# Mutating a minibinder against an anti-sigma factor antagonist

The target is an anti-sigma factor antagonist from Micromonosporaceae.

Target sequence: MTLSITTSTLADGAVEVSPRGEIDVENAYEIREAVAAQLSAGCPVRIELNMRHVTFIDSVGISALVAAFQLAGVSGVKLVVTRPSRFAHRQLWVTGLLGLFGNPQPFEESVTA

Starting binder: SYFREMYEEFKKPVKLLRSLFQEGKLSSEQIRGIFAGQERFVDAQPELSEEEKEELKEYLQEQKQRILAEN

Structure prediction before any mutation:
Amino acid sequence: MTLSITTSTLADGAVEVSPRGEIDVENAYEIREAVAAQLSAGCPVRIELNMRHVTFIDSVGISALVAAFQLAGVSGVKLVVTRPSRFAHRQLWVTGLLGLFGNPQPFEESVTA
Amino acid sequence: SYFREMYEEFKKPVKLLRSLFQEGKLSSEQIRGIFAGQERFVDAQPELSEEEKEELKEYLQEQKQRILAEN
Repeated sequence: MTLSITTSTLADGAVEVSPRGEIDVENAYEIREAVAAQLSAGCPVRIELNMRHVTFIDSVGISALVAAFQLAGVSGVKLVVTRPSRFAHRQLWVTGLLGLFGNPQPFEESVTA
Repeated sequence: SYFREMYEEFKKPVKLLRSLFQEGKLSSEQIRGIFAGQERFVDAQPELSEEEKEELKEYLQEQKQRILAEN
């Protein structure tokens, strides 16, 4: 209920994993498992973790992101974060992990003008 | 105070980084880059005085050295 994950294949062969909601101790393992499933199902050229809709993440959630990053790296697959919500971006920023995940720019929601 | 809240906010990230380094999930170079990023975060906080920024960065530098010395 507090976390859902969707996955899609991008035109260039990358896989986008898109968590939505809150990442905490009860569901953080789902991030790693979603990444592991994509690595097992094929050989994506890259994994993009779209954090646009992440509204909460704690240290257990961040540990799961690093674990997923390392798991992809063992398979030779780069994992980056894309379009993080302002909240997710701040969490990566305060922990010093922006560089590890590709220096993503925060998603700026554009009010339809 | 905001300084004390920020100081407490770094305890969990530092503990996390130590654990990840000990587990081999982060390299020494990655640890150095991560702490440099935390220092840039501290420098970006407008609510901290220059003295408070230096104290937090000193803490972060000490924690980095302790982590790197433990391999």

All structures and outcomes here come from computational predictions of the binding interface, not from measurements.

## Mutant 1

What does F41L, in the binder's second helix, do to binding?

Result: It is predicted to impair binding. Phe41 lies against the target's Trp93 and Val94, whereas leucine reaches only Trp93. Losing the nonpolar contact with Val94 probably accounts for the decline. The starting design remains the incumbent, the best so far.

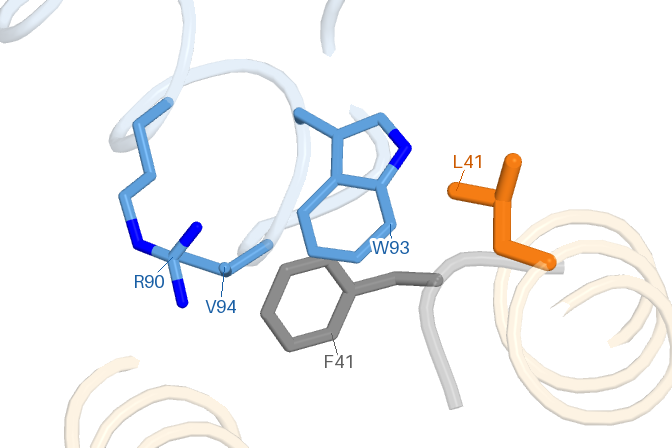
F41L beside target Arg90, Trp93 and Val94, with the old side chain gray, the new one orange and target residues blue. The close-ups each come from a single predicted structure, whose polar contacts are dashed; the text counts only contacts that most of the models share.

## Mutant 2

How does K25Y+Q38H, changing the loop and second helix, compare with the incumbent?

Result: This mutant is predicted to bind worse. In the incumbent, Lys25 touches target Gln70, while Gln38 hydrogen-bonds to the backbone of target Val94 and rests on Thr95. The mutant cannot be placed reliably on the target, and neither mutation can be blamed separately.

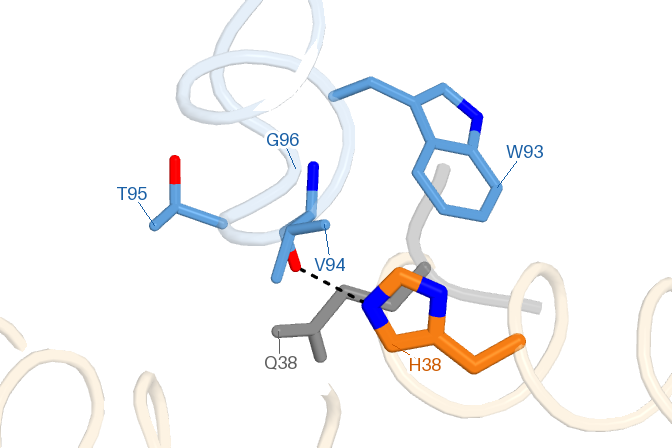
Q38H with target Trp93, Val94, Thr95 and Gly96.

## Mutant 3

What follows when F10Y adds a hydroxyl to a ring in the first helix?

Result: Predicted binding is greatly impaired. Phe10 sits against target Val94, but the tyrosine mutant has no dependable binding mode. The hydroxyl may crowd this nonpolar contact or become buried without a hydrogen-bond partner.

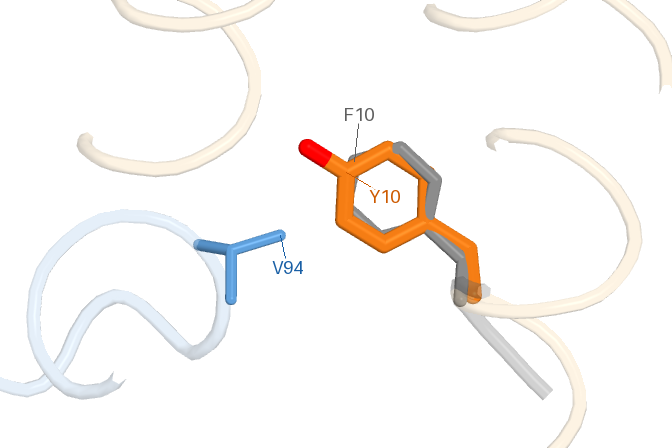
F10Y near target Val94, with the mutant overlaid on the earlier design's pose.

## Mutant 4

How does the binder fare with two new valines, K25V+I34V?

Result: The pair is computed to be unfavorable. The incumbent's Lys25 meets target Gln70, and its Ile34, in the second helix, covers target Gly96 and Leu97. The mutant's placement is uncertain, so contacts cannot show which valine is responsible.

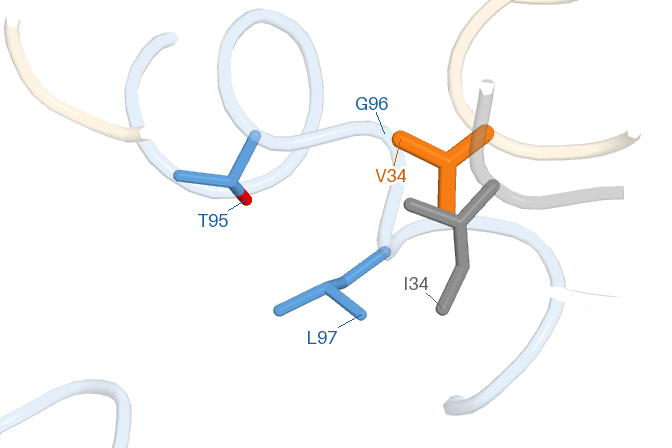
I34V with target Thr95, Gly96 and Leu97.

## Mutant 5

What is the effect of Y2L, near the binder's N-terminus?

Result: The mutant is a much poorer predicted binder. Tyr2 has no consistent contact with the target, yet replacing it leaves no reliable pose. The contacts do not explain this loss.

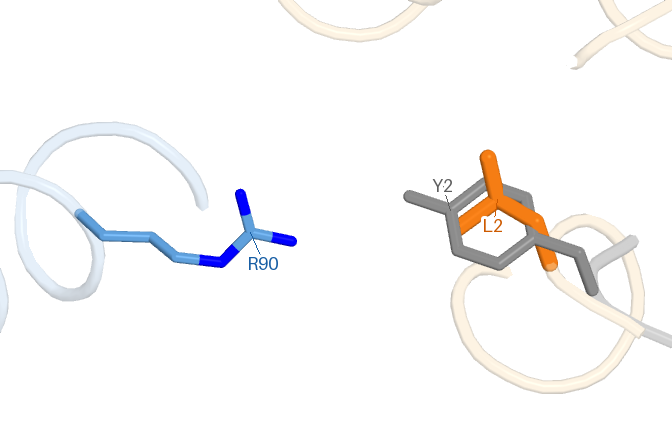
Y2L and target Arg90, with the mutant superimposed on the earlier design's pose.

## Mutant 6

How does Q30E, turning an amide into an acid in the second helix, affect the complex?

Result: It is predicted to destabilize the complex severely. Gln30 leans on target Leu100, while the glutamate mutant finds no convincing placement. Since the two side chains have similar shapes, the likely cost is a negative charge beside a nonpolar surface.

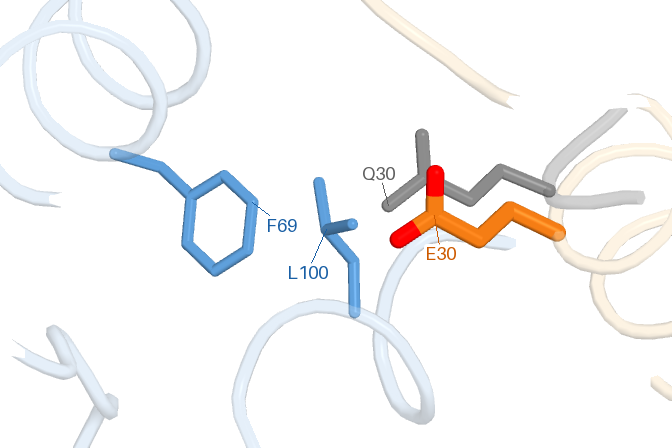
Q30E near target Phe69 and Leu100.

## Mutant 7

What happens when Q38T puts a shorter polar residue in the second helix?

Result: The mutant is predicted to bind far worse. Gln38 reaches the backbone of target Val94 and touches Thr95, but with threonine the pose becomes uncertain. A short polar side chain may be unable either to make that hydrogen bond or to replace it with good packing.

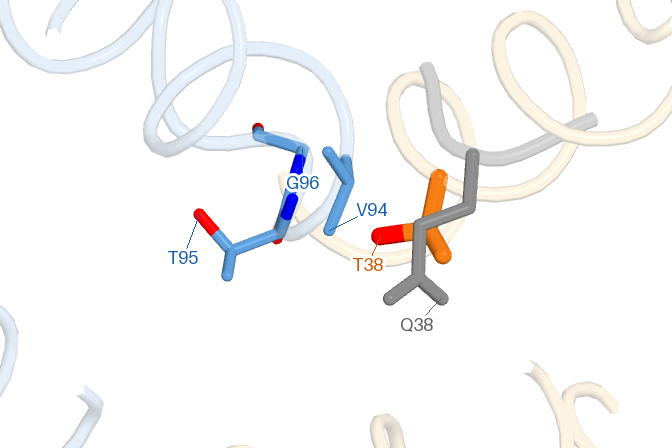
Q38T with target Val94, Thr95 and Gly96.

## Mutant 8

How does a nonpolar residue at position 30, Q30L, compare with glutamine?

Result: Q30L is computed to be unfavorable, though less so than Q30E. Leucine touches target Leu100 just as glutamine does, so the contacts offer no explanation. A neutral polar side chain may suit this spot better than either a charged or a wholly nonpolar one.

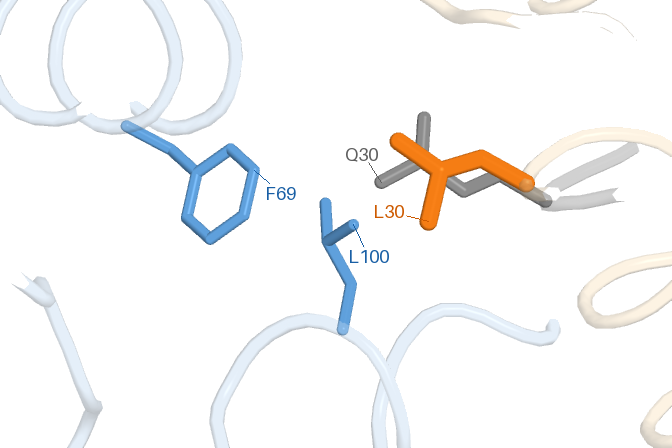
Q30L near target Phe69 and Leu100.

## Mutant 9

What does I34K, placing a positive charge in the second helix, do?

Result: It is predicted to impair binding sharply. Ile34 faces target Gly96 and Leu97, and the lysine mutant cannot be positioned with confidence. Neither target residue offers a countercharge, so a long, charged side chain is probably costly to bury here.

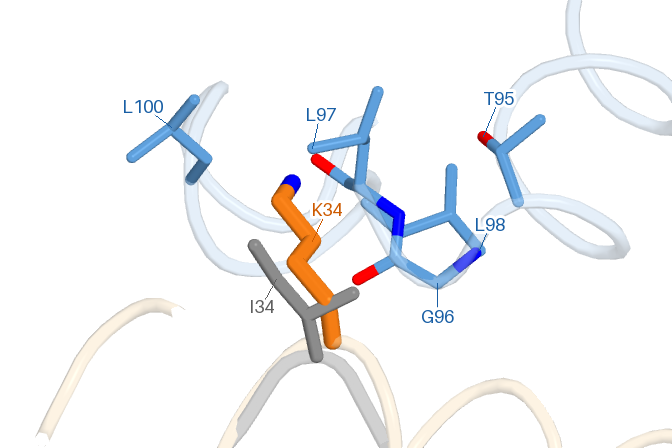
I34K near target Gly96, Leu97 and Leu100, with the mutant laid over the earlier design's pose.

## Mutant 10

How does lysine fare in the first helix, as L20K?

Result: Predicted binding is again much worse. Leu20 makes a hydrophobic contact with target Val66, whereas the mutant lacks a trustworthy pose. Lysine would presumably have to shed water from its charged tip to take leucine's place.

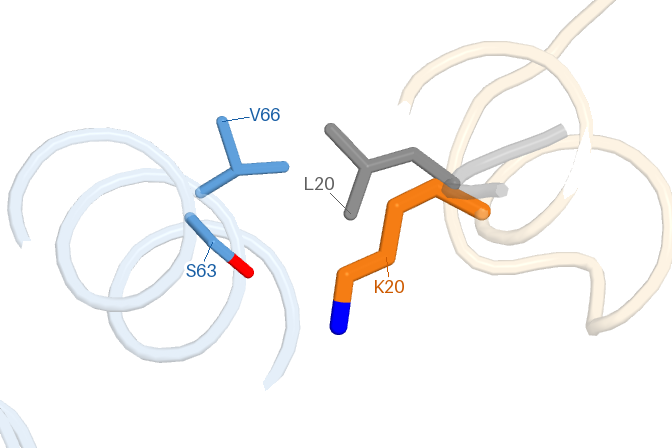
L20K near target Ser63 and Val66, with the mutant overlaid on the earlier design's pose.

## Mutant 11

What comes of K25L, in the loop after the first helix?

Result: It is predicted to improve binding, and this mutant becomes the incumbent. Lys25 touches only target Gln70. Leu25 rests on target Ala67 and hydrogen-bonds to Gln70 through its own backbone, while binder Gly24 gives up its backbone bond to that residue. With one hydrogen bond traded for another, the gain plausibly comes from the new nonpolar contact.

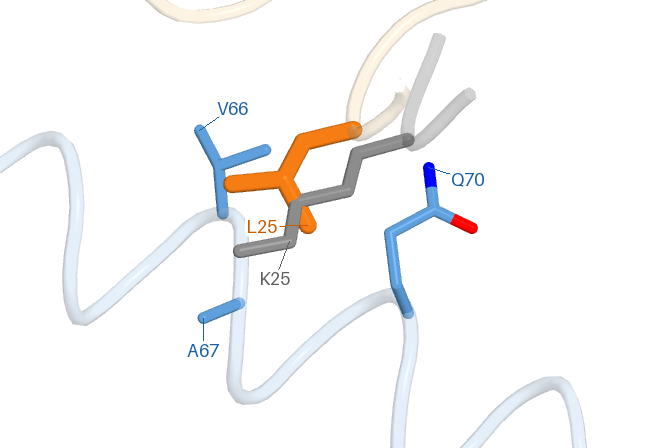
K25L with target Val66, Ala67 and Gln70.

## Mutant 12

What happens when I34A trims position 34 to a methyl group?

Result: The mutant is a far better predicted binder and takes over as the incumbent, keeping Leu25. Ala34 retains isoleucine's contact with target Gly96 but loses the one with Leu97, and binder Phe41 now also reaches target Arg90. Glycine has no side chain, so a small residue opposite it may let the second helix settle closer. Alanine also favors helical structure.

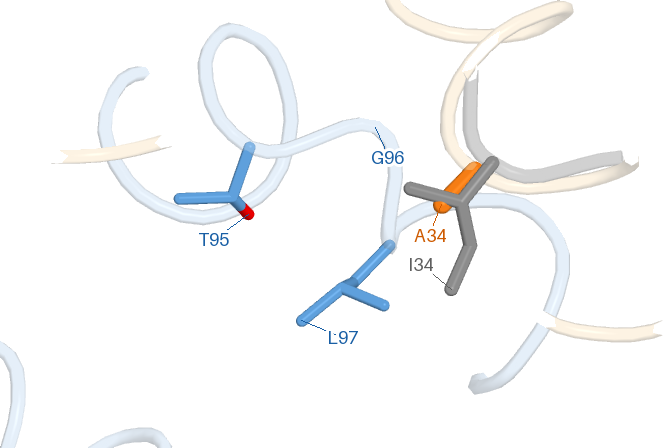
I34A with target Thr95, Gly96 and Leu97.

## Mutant 13

How does L16F, an aromatic substitution in the first helix, affect the complex?

Result: It is predicted to destabilize the complex. In the incumbent, Leu16 touches target Ser59 and Ile62. Phenylalanine adds Ser63 and Thr95, but binder Leu20 loses its hold on target Val66. The ring may prop the helix away from the surface, so extra contacts at one position need not mean a better fit overall.

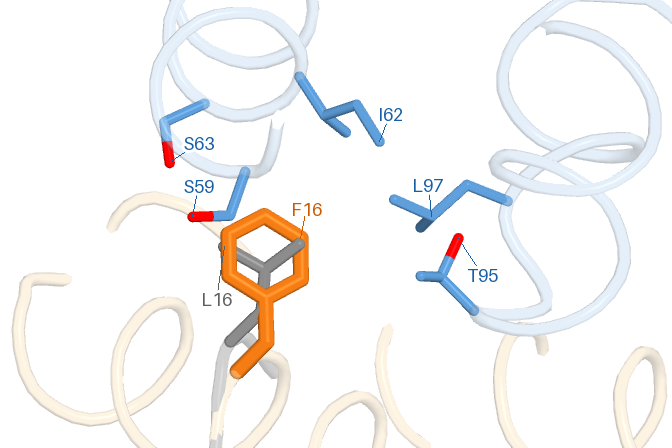
L16F among target Ser59, Ile62, Ser63 and Thr95.

## Mutant 14

How does isoleucine compare with phenylalanine in F41I?

Result: Predicted binding is about the same, and the incumbent stays. Ile41 keeps target Trp93 and Val94 but lets go of Arg90. Elsewhere, binder Leu17 gains target Leu97 and binder Ala44 loses Trp93. Leucine at position 41, in an earlier background, misses Val94, which suggests that covering both Trp93 and Val94 matters more than having a ring.

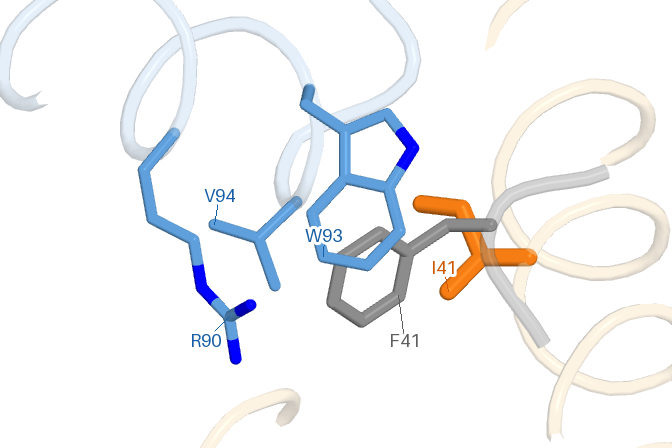
F41I with target Arg90, Trp93 and Val94.

## Mutant 15

What do two first-helix mutations, E9D+L16N, do together?

Result: They are computed to be highly unfavorable. Asp9 preserves Glu9's salt bridge with target Arg90 but touches Trp93 instead of Val94. Asn16 abandons target Ser59 and Ile62 for Thr95, hydrogen-bonding to its backbone.

The whole binder shifts. Its Phe10 moves from target Val94 to Trp93, Pro13 leaves Thr95, and Leu20 leaves Ser63, while its Leu17 and Leu26 pick up target Gly96 and Leu100. The new contacts apparently cannot replace the original packing, though the effects of the two mutations cannot be separated.

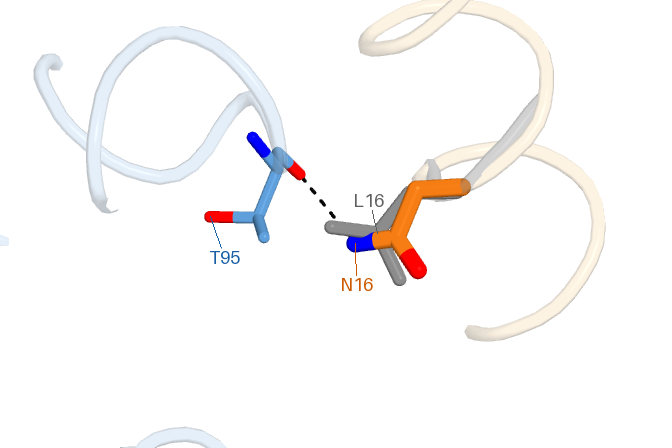
L16N beside target Thr95, with the old binder laid onto the new pose.

## Mutant 16

What is the effect of proline in the second helix, A34P?

Result: The mutant is predicted to bind much worse. Pro34 touches target Leu97 as well as alanine's partner Gly96, but binder Gln30 loses target Leu100. Proline cannot donate a backbone hydrogen bond and may distort the helix, displacing Gln30 one turn away.

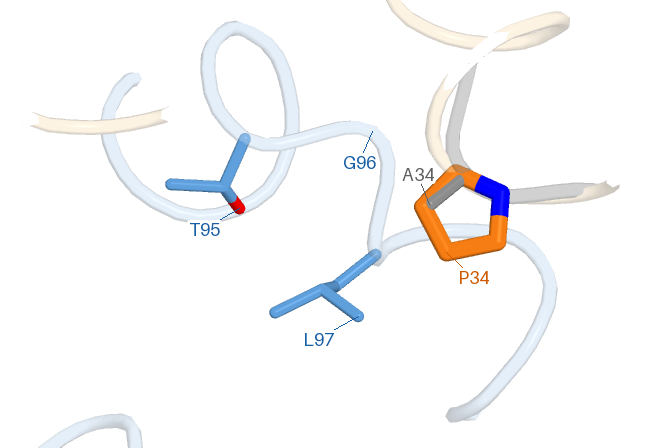
A34P with target Thr95, Gly96 and Leu97.

## Mutant 17

How does a larger loop residue, L25W, change things?

Result: Predicted binding is essentially unchanged, so leucine is retained. In the current incumbent, Leu25's one steady contact is its backbone hydrogen bond to target Gln70. Tryptophan keeps that bond and also lies against target Ala67 and Gln70. The site seems to have room for bulk without rewarding it.

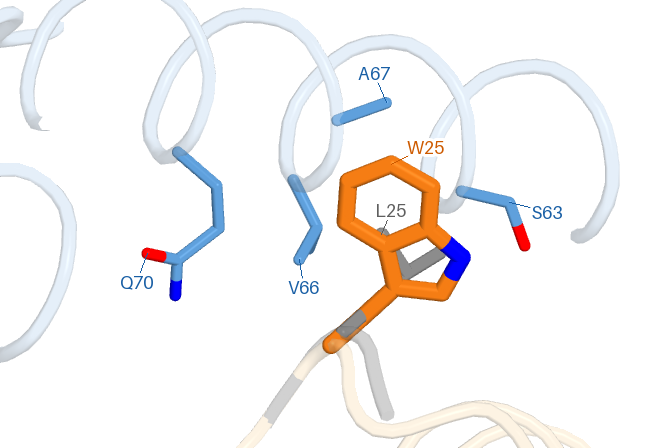
L25W near target Val66, Ala67 and Gln70.

## Mutant 18

How does P13A+R40G, with one mutation in each of the first two helices, fare?

Result: The pair is predicted to stabilize the complex, and both mutations enter the incumbent. Pro13 touches target Val94 and Thr95, while Ala13 keeps only Thr95. Arg40 has no lasting target contact, and Gly40 merely grazes target Trp93. The contacts give no clear reason for the gain. Removing proline may relax the first helix, but neither mutation is tested alone.

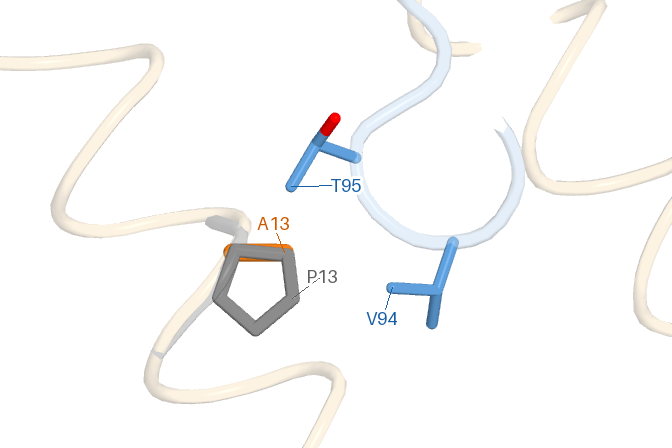
P13A with target Val94 and Thr95.

## Mutant 19

What happens when Q38I makes position 38 nonpolar?

Result: The mutation is computed to be roughly neutral, and Gln38 stays. Isoleucine forfeits the hydrogen bond to the backbone of target Val94, keeps Thr95 and adds Gly96. Nonpolar packing may compensate for the bond, something the smaller threonine apparently cannot manage in the starting design.

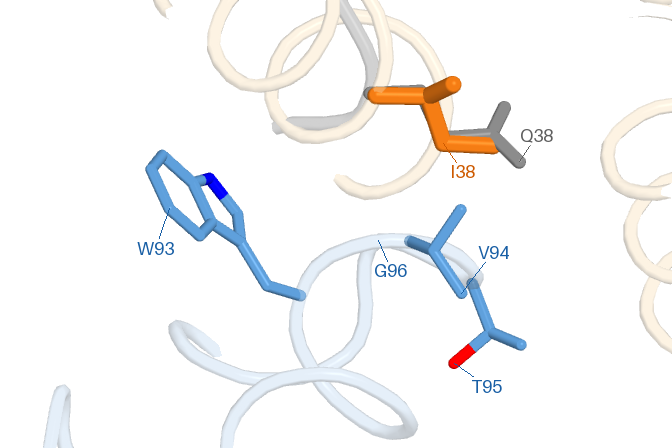
Q38I with target Trp93, Val94, Thr95 and Gly96.

## What this target wants from a binder

The best design is mutant 18, carrying P13A+K25L+I34A+R40G. It is predicted to bind far better than the starting design, and its interface is modelled with confidence.

Final binder: SYFREMYEEFKKAVKLLRSLFQEGLLSSEQIRGAFAGQEGFVDAQPELSEEEKEELKEYLQEQKQRILAEN

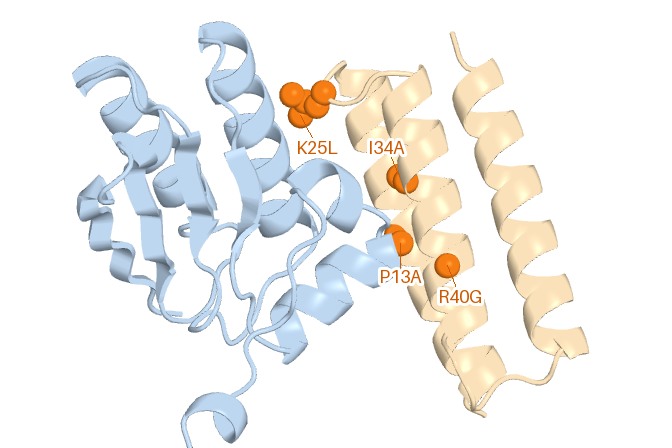
The final complex, with the target pale blue, the binder pale orange and side chains that differ from the start as orange spheres.

The predictions favor a largely nonpolar, closely fitted face. In the binder's first helix, Phe10 covers target Val94, Ala13 meets Thr95, Leu16 lies on Ser59, Ile62 and Thr95, and Leu20 covers Ser63 and Val66. Binder Glu9 adds a salt bridge to target Arg90. In the loop, they favor leucine or tryptophan at position 25, whose backbone bonds to target Gln70, with binder Leu26 against target Val66 and Leu100.

In the second helix, the preference is for neutral glutamine at 30 beside target Leu100 and for small alanine at 34 opposite target Gly96, the largest single predicted gain. Position 38 accepts glutamine, bonding to the backbone of target Val94, or isoleucine, packing nearby. Position 41 accepts phenylalanine or isoleucine spanning target Trp93 and Val94, with binder Ala44 also touching Trp93 in the final design.

The predictions disfavor charge at binder positions 20, 30 and 34, proline at 34, tyrosine at 10, phenylalanine at 16, threonine at 38, and leucine at 30 or 41. They also favor keeping Tyr2, although it has no steady target contact. Overall, they reward side chains that fit without displacing their neighbors more than those that simply touch more of the target.